Side-chain changes in a minibinder against a Nocardia PIN domain-containing protein

Target sequence: MSVADHTALTSLARSPLFGQVIMRQFTQQRRIMVVPTVSLMAAMRAVDNIDELGRLLDNRVAVRWAELDAATAIRTGTTVPMADDHTEWPLVAPVVFTAQHLDMPVLTAKPELYRGYKVQIAPMP

Starting binder, 79 residues: NNPGGILTKDDFKEVLRENRPKREAEDIIAYLEMYPEPDWYKRLAPAMYDLADFKFPKDGEIPKGTFIEVAKKLAAMLQ

In silico complex, binder last:
């Protein structure tokens, strides 16, 4: 089980086979990928193939959405410290909060975004 | 390298590199190598079989020759 950031989602959509194999493995093993909706928003802006990412994440067995409602936004904003590079903080903080709250690793292609946060990393290529 | 033998981790990587586009093979191999578990490739193989519409062996031992055919079929499907 893991919490996916925007870079993990972009990695999944990068090639036709990679994302399909990974999502099928999650389904077959009943593993949950929790996706913060801000991660989805950023990934949909970044990927070349929006339709492929949409198909990969249309998986009611393996994919769970983590919404950023007002209560969660308040808790995230008051508990997740801002790193020196605050440009990335709005995308990183909901992932950190969700990972810590659920006690799950962060699935990311850029582990350096989480340097200094108390989260486990599940790296993506 | 024996098509009649049971697939090893090195065989898995070799078959992907020989029968898949370089980018896809390297993405899967890079993901596999991030896992410390020595049999992690056995967790990916069932997904590849299912995508290729092959029946995965019930005993979990993967014949190398069949895995080659799975990899080739996936390459053809994703052209």
């Amino acid at each position: 089980m893991s919490v996916a950031d925007h870079t993990a989602l972009t990695s999944l959509a990068r090639s036709p086979l990679f994302g399909q194999v990974i999502m099928r493995q999650f389904t077959q093993q009943r593993r949950i990928m929790v996706v913060p909706t801000v991660s989805l928003m950023a990934a949909m802006r970044a990927v070349d193939n929006i339709d492929e990412l949409g198909r990969l994440l249309d998986n009611r067995v393996a994919v769970r959405w983590a919404e950023l409602d007002a209560a969660t936004a308040i808790r995230t904003g008051t508990t997740v410290p801002m790193a020196d590079d605050h440009t990335e903080w709005p995308l990183v903080a909901p992932v950190v909060f969700t990972a810590q709250h659920l006690d799950m690793p962060v699935l990311t292609a850029k582990p350096e975004l989480y340097r200094g946060y108390k989260v486990q990393i599940a790296p993506m290529p | 390298n024996n098509p009649g033998g049971i697939l090893t981790k090195d065989d898995f990587k070799e078959v992907l590199r020989e029968n898949r586009p370089k980018r896809e093979a390297e993405d899967i191999i890079a993901y596999l190598e991030m896992y410390p578990e020595p049999d992690w490739y056995k967790r990916l193989a069932p997904a590849m079989y299912d995508l290729a519409d092959f029946k995965f062996p019930k005993d979990g031992e993967i014949p190398k020759g069949t895995f080659i055919e799975v990899a080739k079929k996936l390459a053809a499907m994703l052209q």

The site on this PIN domain-containing protein is a mostly helical stretch from Arg14 to Gln29, together with Pro123, Met124 and Pro125 at the end of the chain. Target Leu17, Phe18, Val21 and Ile22 form a hydrophobic patch, flanked by the polar Arg14, Ser15, Arg24, Gln25 and Gln28. The binder meets it mainly through helices 2 and 3.

All structures and effects on binding are computed estimates, and none has been tested by experiment. Each step modifies the reference, the best design so far, beginning with the starting binder.

1. The I28V/Y35E/D50V variant is predicted to be a weaker binder than the reference. Binder Ile28 originally rests against target Leu17 and Phe18, Asp50 forms a salt bridge with target Arg24, and Tyr35 has no stable contact. The variant cannot be placed reliably. Reduced packing and the lost charge pair are plausible causes, but the changes cannot be separated.

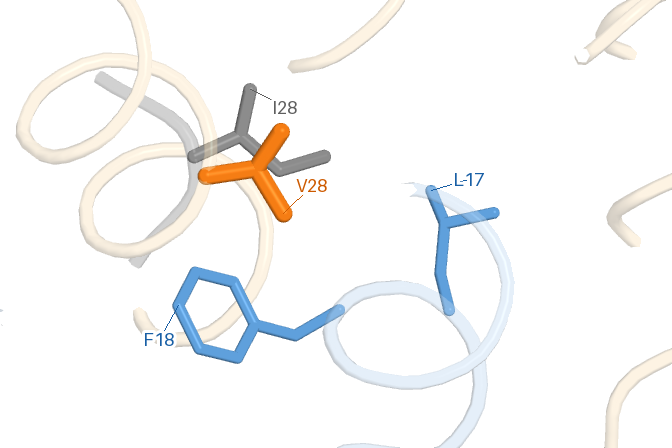
I28V beside target Leu17 and Phe18, with the old side chain gray, the new one orange and target residues blue. The close-ups each come from a single predicted structure, whose polar contacts are dashed; only those that persist from model to model count as bonds in the text.

2. R20L/R23E/D27S registers as a loss for predicted binding. In the reference, binder Arg20 lies against target Leu17, while Arg23 and Asp27 both meet target Arg14, the aspartate through a salt bridge. The changes rearrange the charges around that arginine, but without a dependable model of the complex the cause remains open.

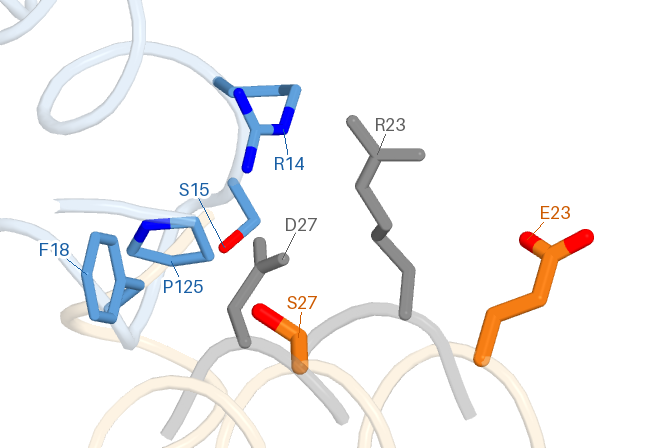
D27S and R23E overlaid on the reference pose, with target Arg14, Ser15 and Phe18.

3. Per the model, binding after D27E/L44F/M48S moves downward. Glu27 lengthens the side chain that pairs with target Arg14, Phe44 enlarges a leucine that only grazes the target, and Ser48 replaces a methionine lying on target Val21. A small polar residue probably covers that valine poorly, although the variant's placement is too uncertain to confirm this.

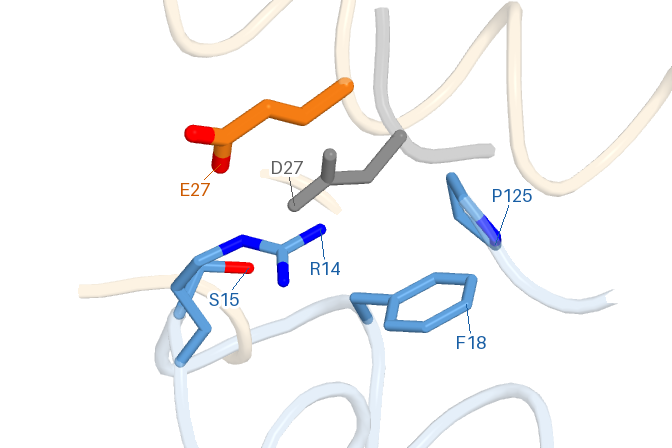
D27E overlaid on the reference pose, with target Arg14, Ser15 and Phe18.

4. The R43D/D50L/L51R variant is computed to bind about as well as the reference and is not kept. Leu50 gives up the salt bridge to target Arg24, and position 51 moves from target Gln20, Val21 and Arg24 to Pro16. New hydrogen bonds, from the binder's Asp43 backbone to target Arg24 and from binder Glu24 to target Ser15, may offset these losses.

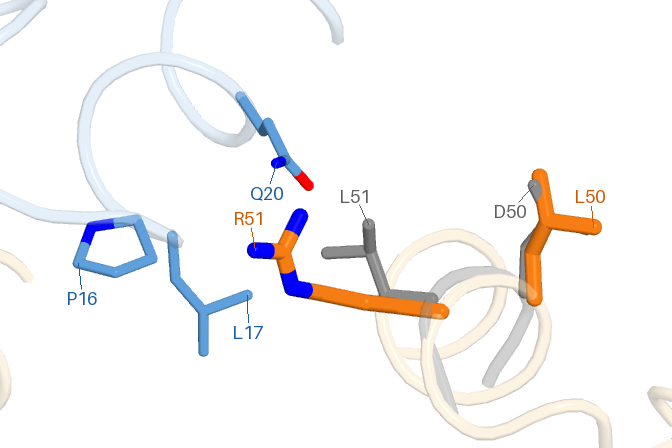
L51R and D50L near target Pro16, Leu17 and Gln20, with the old binder overlaid on the new pose.

5. L44W is a gain for predicted binding and enters the reference. Binder Leu44 only brushes target Val21, Ile22 and Gln25, whereas tryptophan packs against Leu17, Phe18 and Val21. The large indole appears to cover the hydrophobic patch well enough to outweigh some packing lost along binder helix 2.

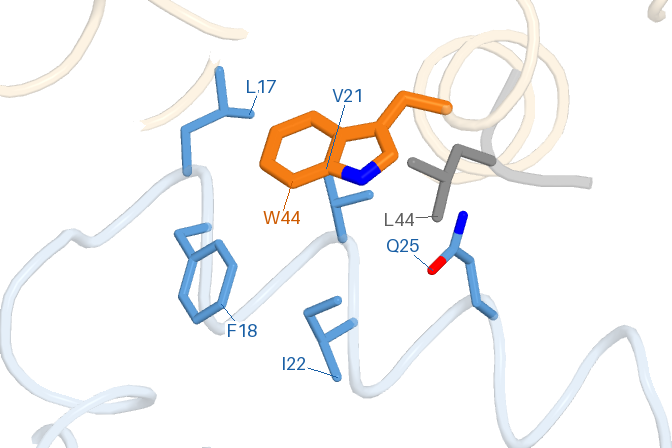
L44W with target Leu17, Phe18, Val21, Ile22 and Gln25.

6. Modeled binding after K22P/E24H/K42Q falls sharply. Binder Glu24 hydrogen-bonds to target Ser15 and the Leu17 backbone in the reference, while neither lysine has a lasting contact. No reliable complex emerges for the variant. Histidine may fail to replace the carboxylate's bonds, and proline may disturb helix 2.

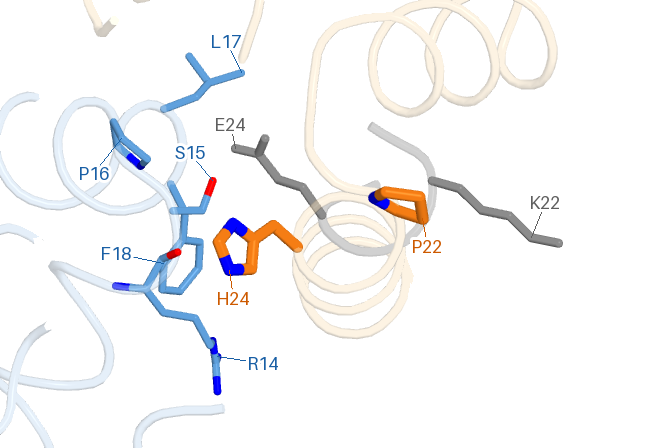
E24H and K22P with target Arg14 through Phe18.

7. The W44F variant is predicted to bind more weakly than the reference. Phenylalanine keeps contact with target Phe18 and Val21 but no longer reaches Leu17, and the binder's Ala47 backbone loses its hydrogen bond to target Gln28. In this background, the longer reach of tryptophan seems useful.

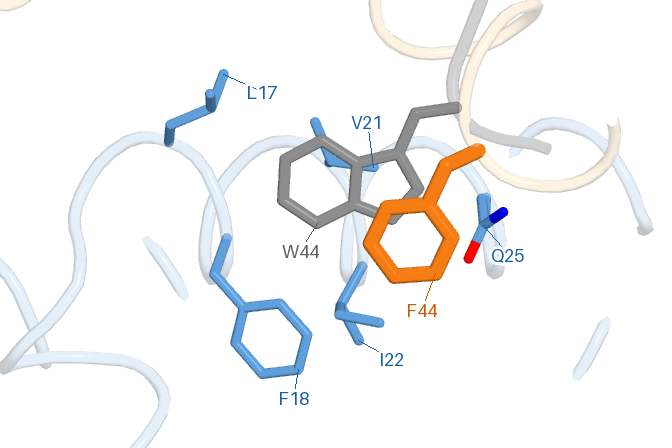
W44F with target Leu17, Phe18 and Val21.

8. R20L/D27S/P46S is a large gain for predicted binding, and all three changes are carried forward. Leu20 offers target Leu17 a nonpolar partner. Ser27 trades the salt bridge with target Arg14 for a hydrogen bond and packs against Arg14 and Phe18. Ser46 keeps the backbone bond to target Gln28 and adds one through its hydroxyl. Meanwhile, binder Ile28 and Trp44 lose contact with target Leu17. R20L and D27S also appear in step 2, so their effect evidently depends on, or is outweighed by, the changes around them.

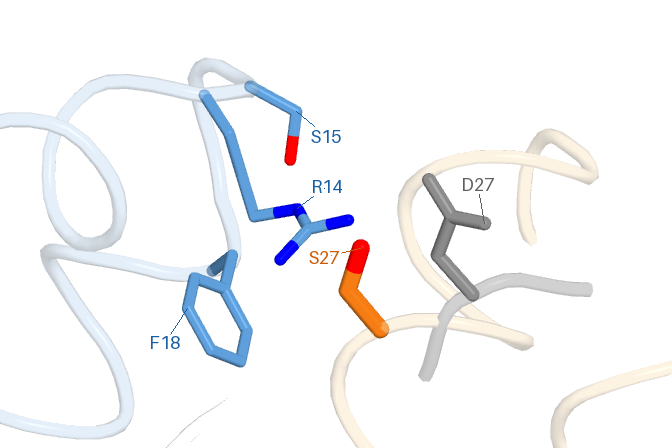
D27S with target Arg14, Ser15 and Phe18.

9. Computed binding after S27L/M34I/S46R drops steeply. Leu27 and Arg46 still touch target Arg14 and Gln28, respectively, but the hydrogen bonds made by both serines are gone. Ile34 retains the methionine's contacts with target Pro123 through Pro125, which makes the serine replacements the likelier cause.

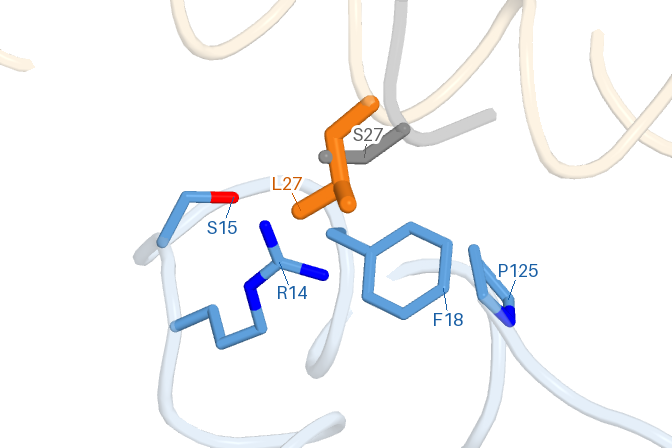
S27L with target Arg14, Phe18 and Pro125.

10. The I28Y variant is predicted to be a much weaker binder than the reference. Binder Ile28 here only skims target Phe18 and Val21, while tyrosine presses on both and on Leu17. However, binder Arg23 loses its packing on target Ser15, and Glu24 its hydrogen bond to that serine. The ring may be too bulky for helix 2 to seat properly.

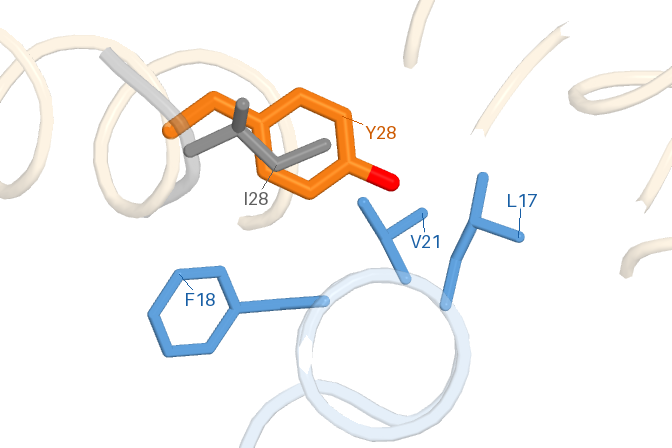
I28Y with target Leu17, Phe18 and Val21.

11. W44L is a large gain for modeled binding, and the restored leucine joins the reference. By this stage, binder Trp44 lies on target Val21 and Ile22 and has left Leu17 and Phe18. Leucine makes only glancing contact, but binder Ile28 now settles on target Phe18, and Trp40 on target Gln25. The bulk favored in step 5 seems to hinder its neighbors once the step 8 changes are present.

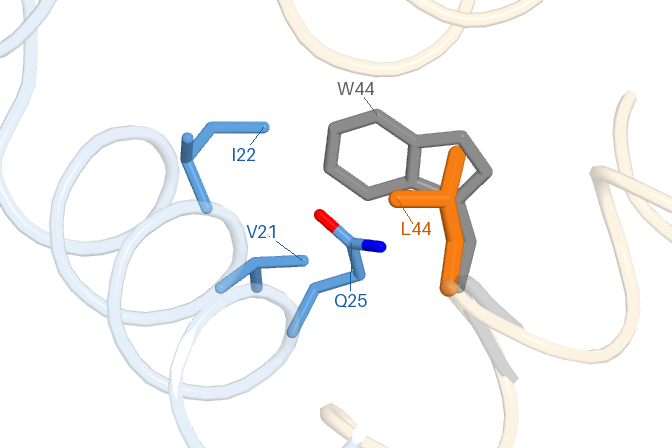
W44L with target Val21, Ile22 and Gln25.

12. Per the model, binding after S27V/A47V/M48Q moves far downward. Val27 lacks the hydroxyl that bonds to target Arg14. Val47 adds bulk where alanine fits against target Val21, Arg24 and Gln25, and Gln48 makes another partner of Val21 polar. Any of these could contribute, as the variant has no trustworthy bound structure.

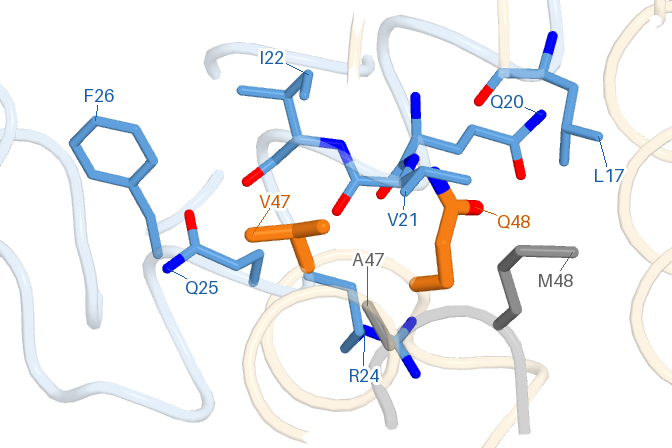
A47V and M48Q overlaid on the reference pose, with target Val21, Arg24 and Gln25.

13. The I28V/Y31Q/W40Y variant is expected to bind much more weakly than the reference. Val28 scarcely reaches target Phe18, Gln31 loses target Met124, and binder Met48 comes away from target Val21. Tyr40 adds a hydrogen bond to target Gln25, apparently too little to make up for the thinner hydrophobic packing.

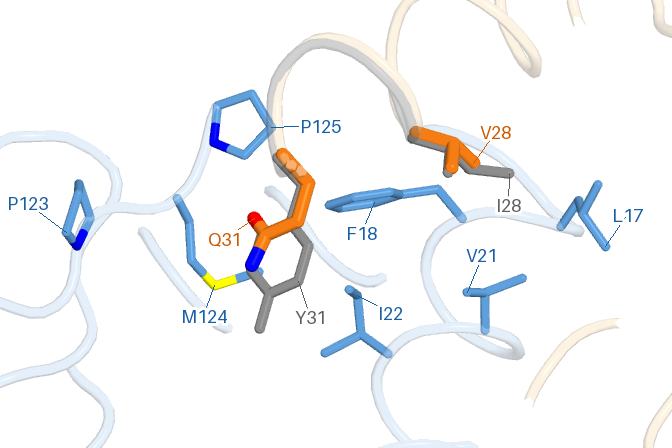
Y31Q and I28V with target Phe18, Ile22, Met124 and Pro125.

14. E24S/Y31M/L78V is roughly neutral for predicted binding, and the reference stands. Met31 preserves the tyrosine's contacts with target Phe18, Ile22, Met124 and Pro125, suggesting that a ring is not essential. Ser24 replaces the glutamate's hydrogen bonds with one to the target Pro16 backbone, and Val78 touches target Pro16 as well as Leu17. Binder Ser27 switches its bond from target Arg14 to Ser15.

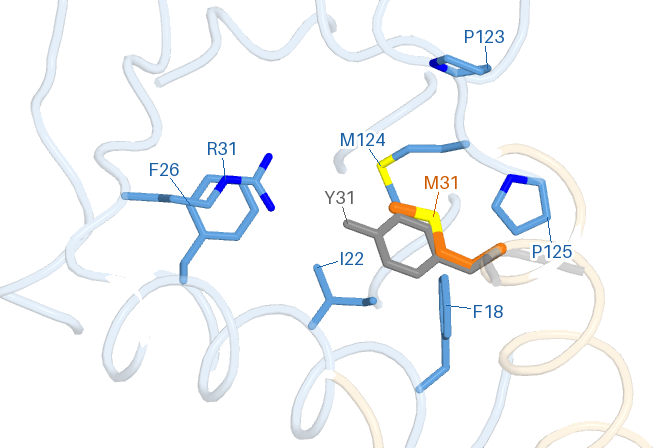
Y31M with target Phe18, Ile22, Met124 and Pro125.

15. Modeled binding after I28W/W40H/S46L declines sharply. Like tyrosine in step 10, Trp28 spreads over target Leu17, Phe18 and Val21 while the same contacts with target Ser15 are lost, again suggesting crowding. His40 also keeps little contact with target Gln25, and Leu46 loses the bonds to target Gln28, so no single change can be blamed.

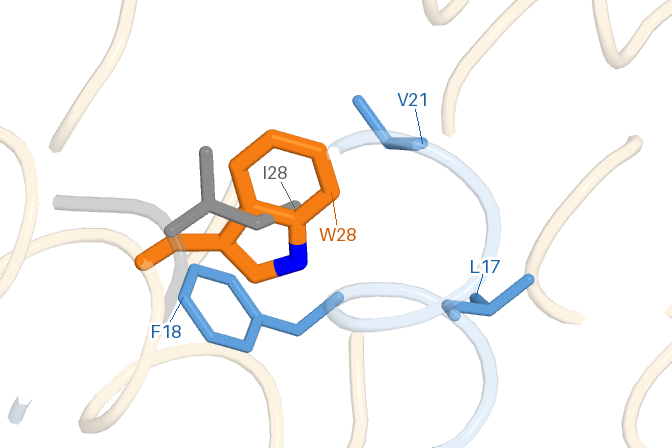
I28W with target Leu17, Phe18 and Val21.

16. The Y31D variant is predicted to be a far weaker binder than the reference. Aspartate still touches target Phe18 and Pro125 but falls short of Ile22 and Met124. The likely cost is both lost packing and a charge placed against a nonpolar surface.

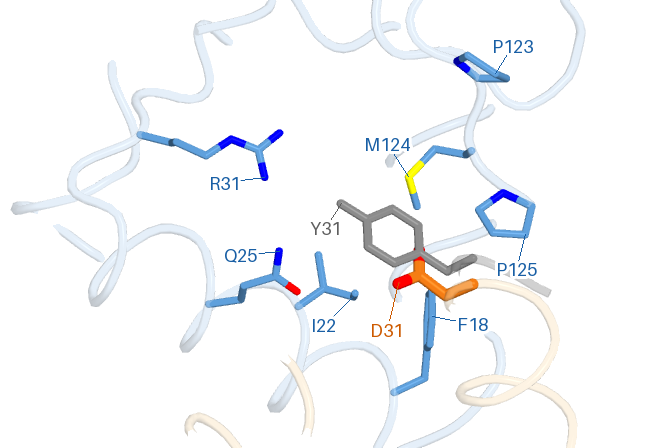
Y31D with target Phe18, Ile22, Met124 and Pro125.

The best design is that of step 11. It differs from the start by R20L/D27S/P46S and is predicted to bind far better, with a confidently modeled interface.

Final binder: NNPGGILTKDDFKEVLRENLPKREAESIIAYLEMYPEPDWYKRLASAMYDLADFKFPKDGEIPKGTFIEVAKKLAAMLQ

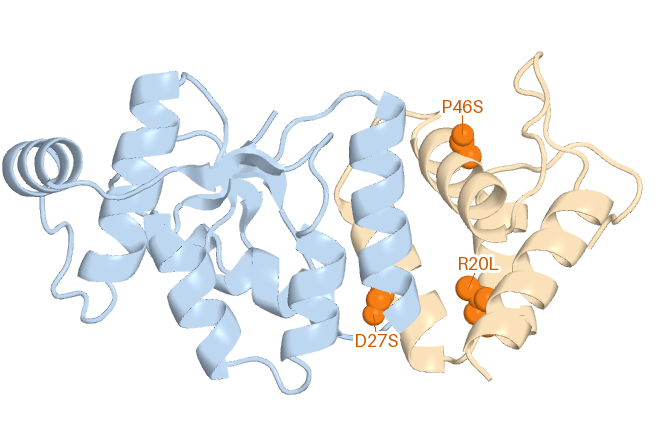
The final complex, with the target pale blue, the binder pale orange and side chains that differ from the start as orange spheres.

The predictions favor a binder with a closely fitted hydrophobic center. Binder Leu20, Leu74 and Leu78 gather on target Leu17, Ile28 meets target Phe18, and Ala47, Met48 and Leu51 cover target Val21. Binder Tyr31 and Met34 hold the end of the target chain. Position 31 appears to need a large, mostly nonpolar side chain, with methionine tolerated alongside other changes.

At the rim, the favored design uses polar partners: binder Ser27 for target Arg14, Ser46 for target Gln28, Glu24 for target Ser15 and the nearby backbone, and Asp50 for target Arg24. The last two seem replaceable when other contacts compensate.

The models disfavor aspartate at binder position 31, large aromatics at 28, and every tested combination that replaces Ser27 or Ser46 with something bulkier. Position 44 depends on its surroundings, with tryptophan preferred in the starting binder and leucine in the final one. Added bulk on the hydrophobic patch is best avoided where it displaces the contacts that seat the neighboring residues.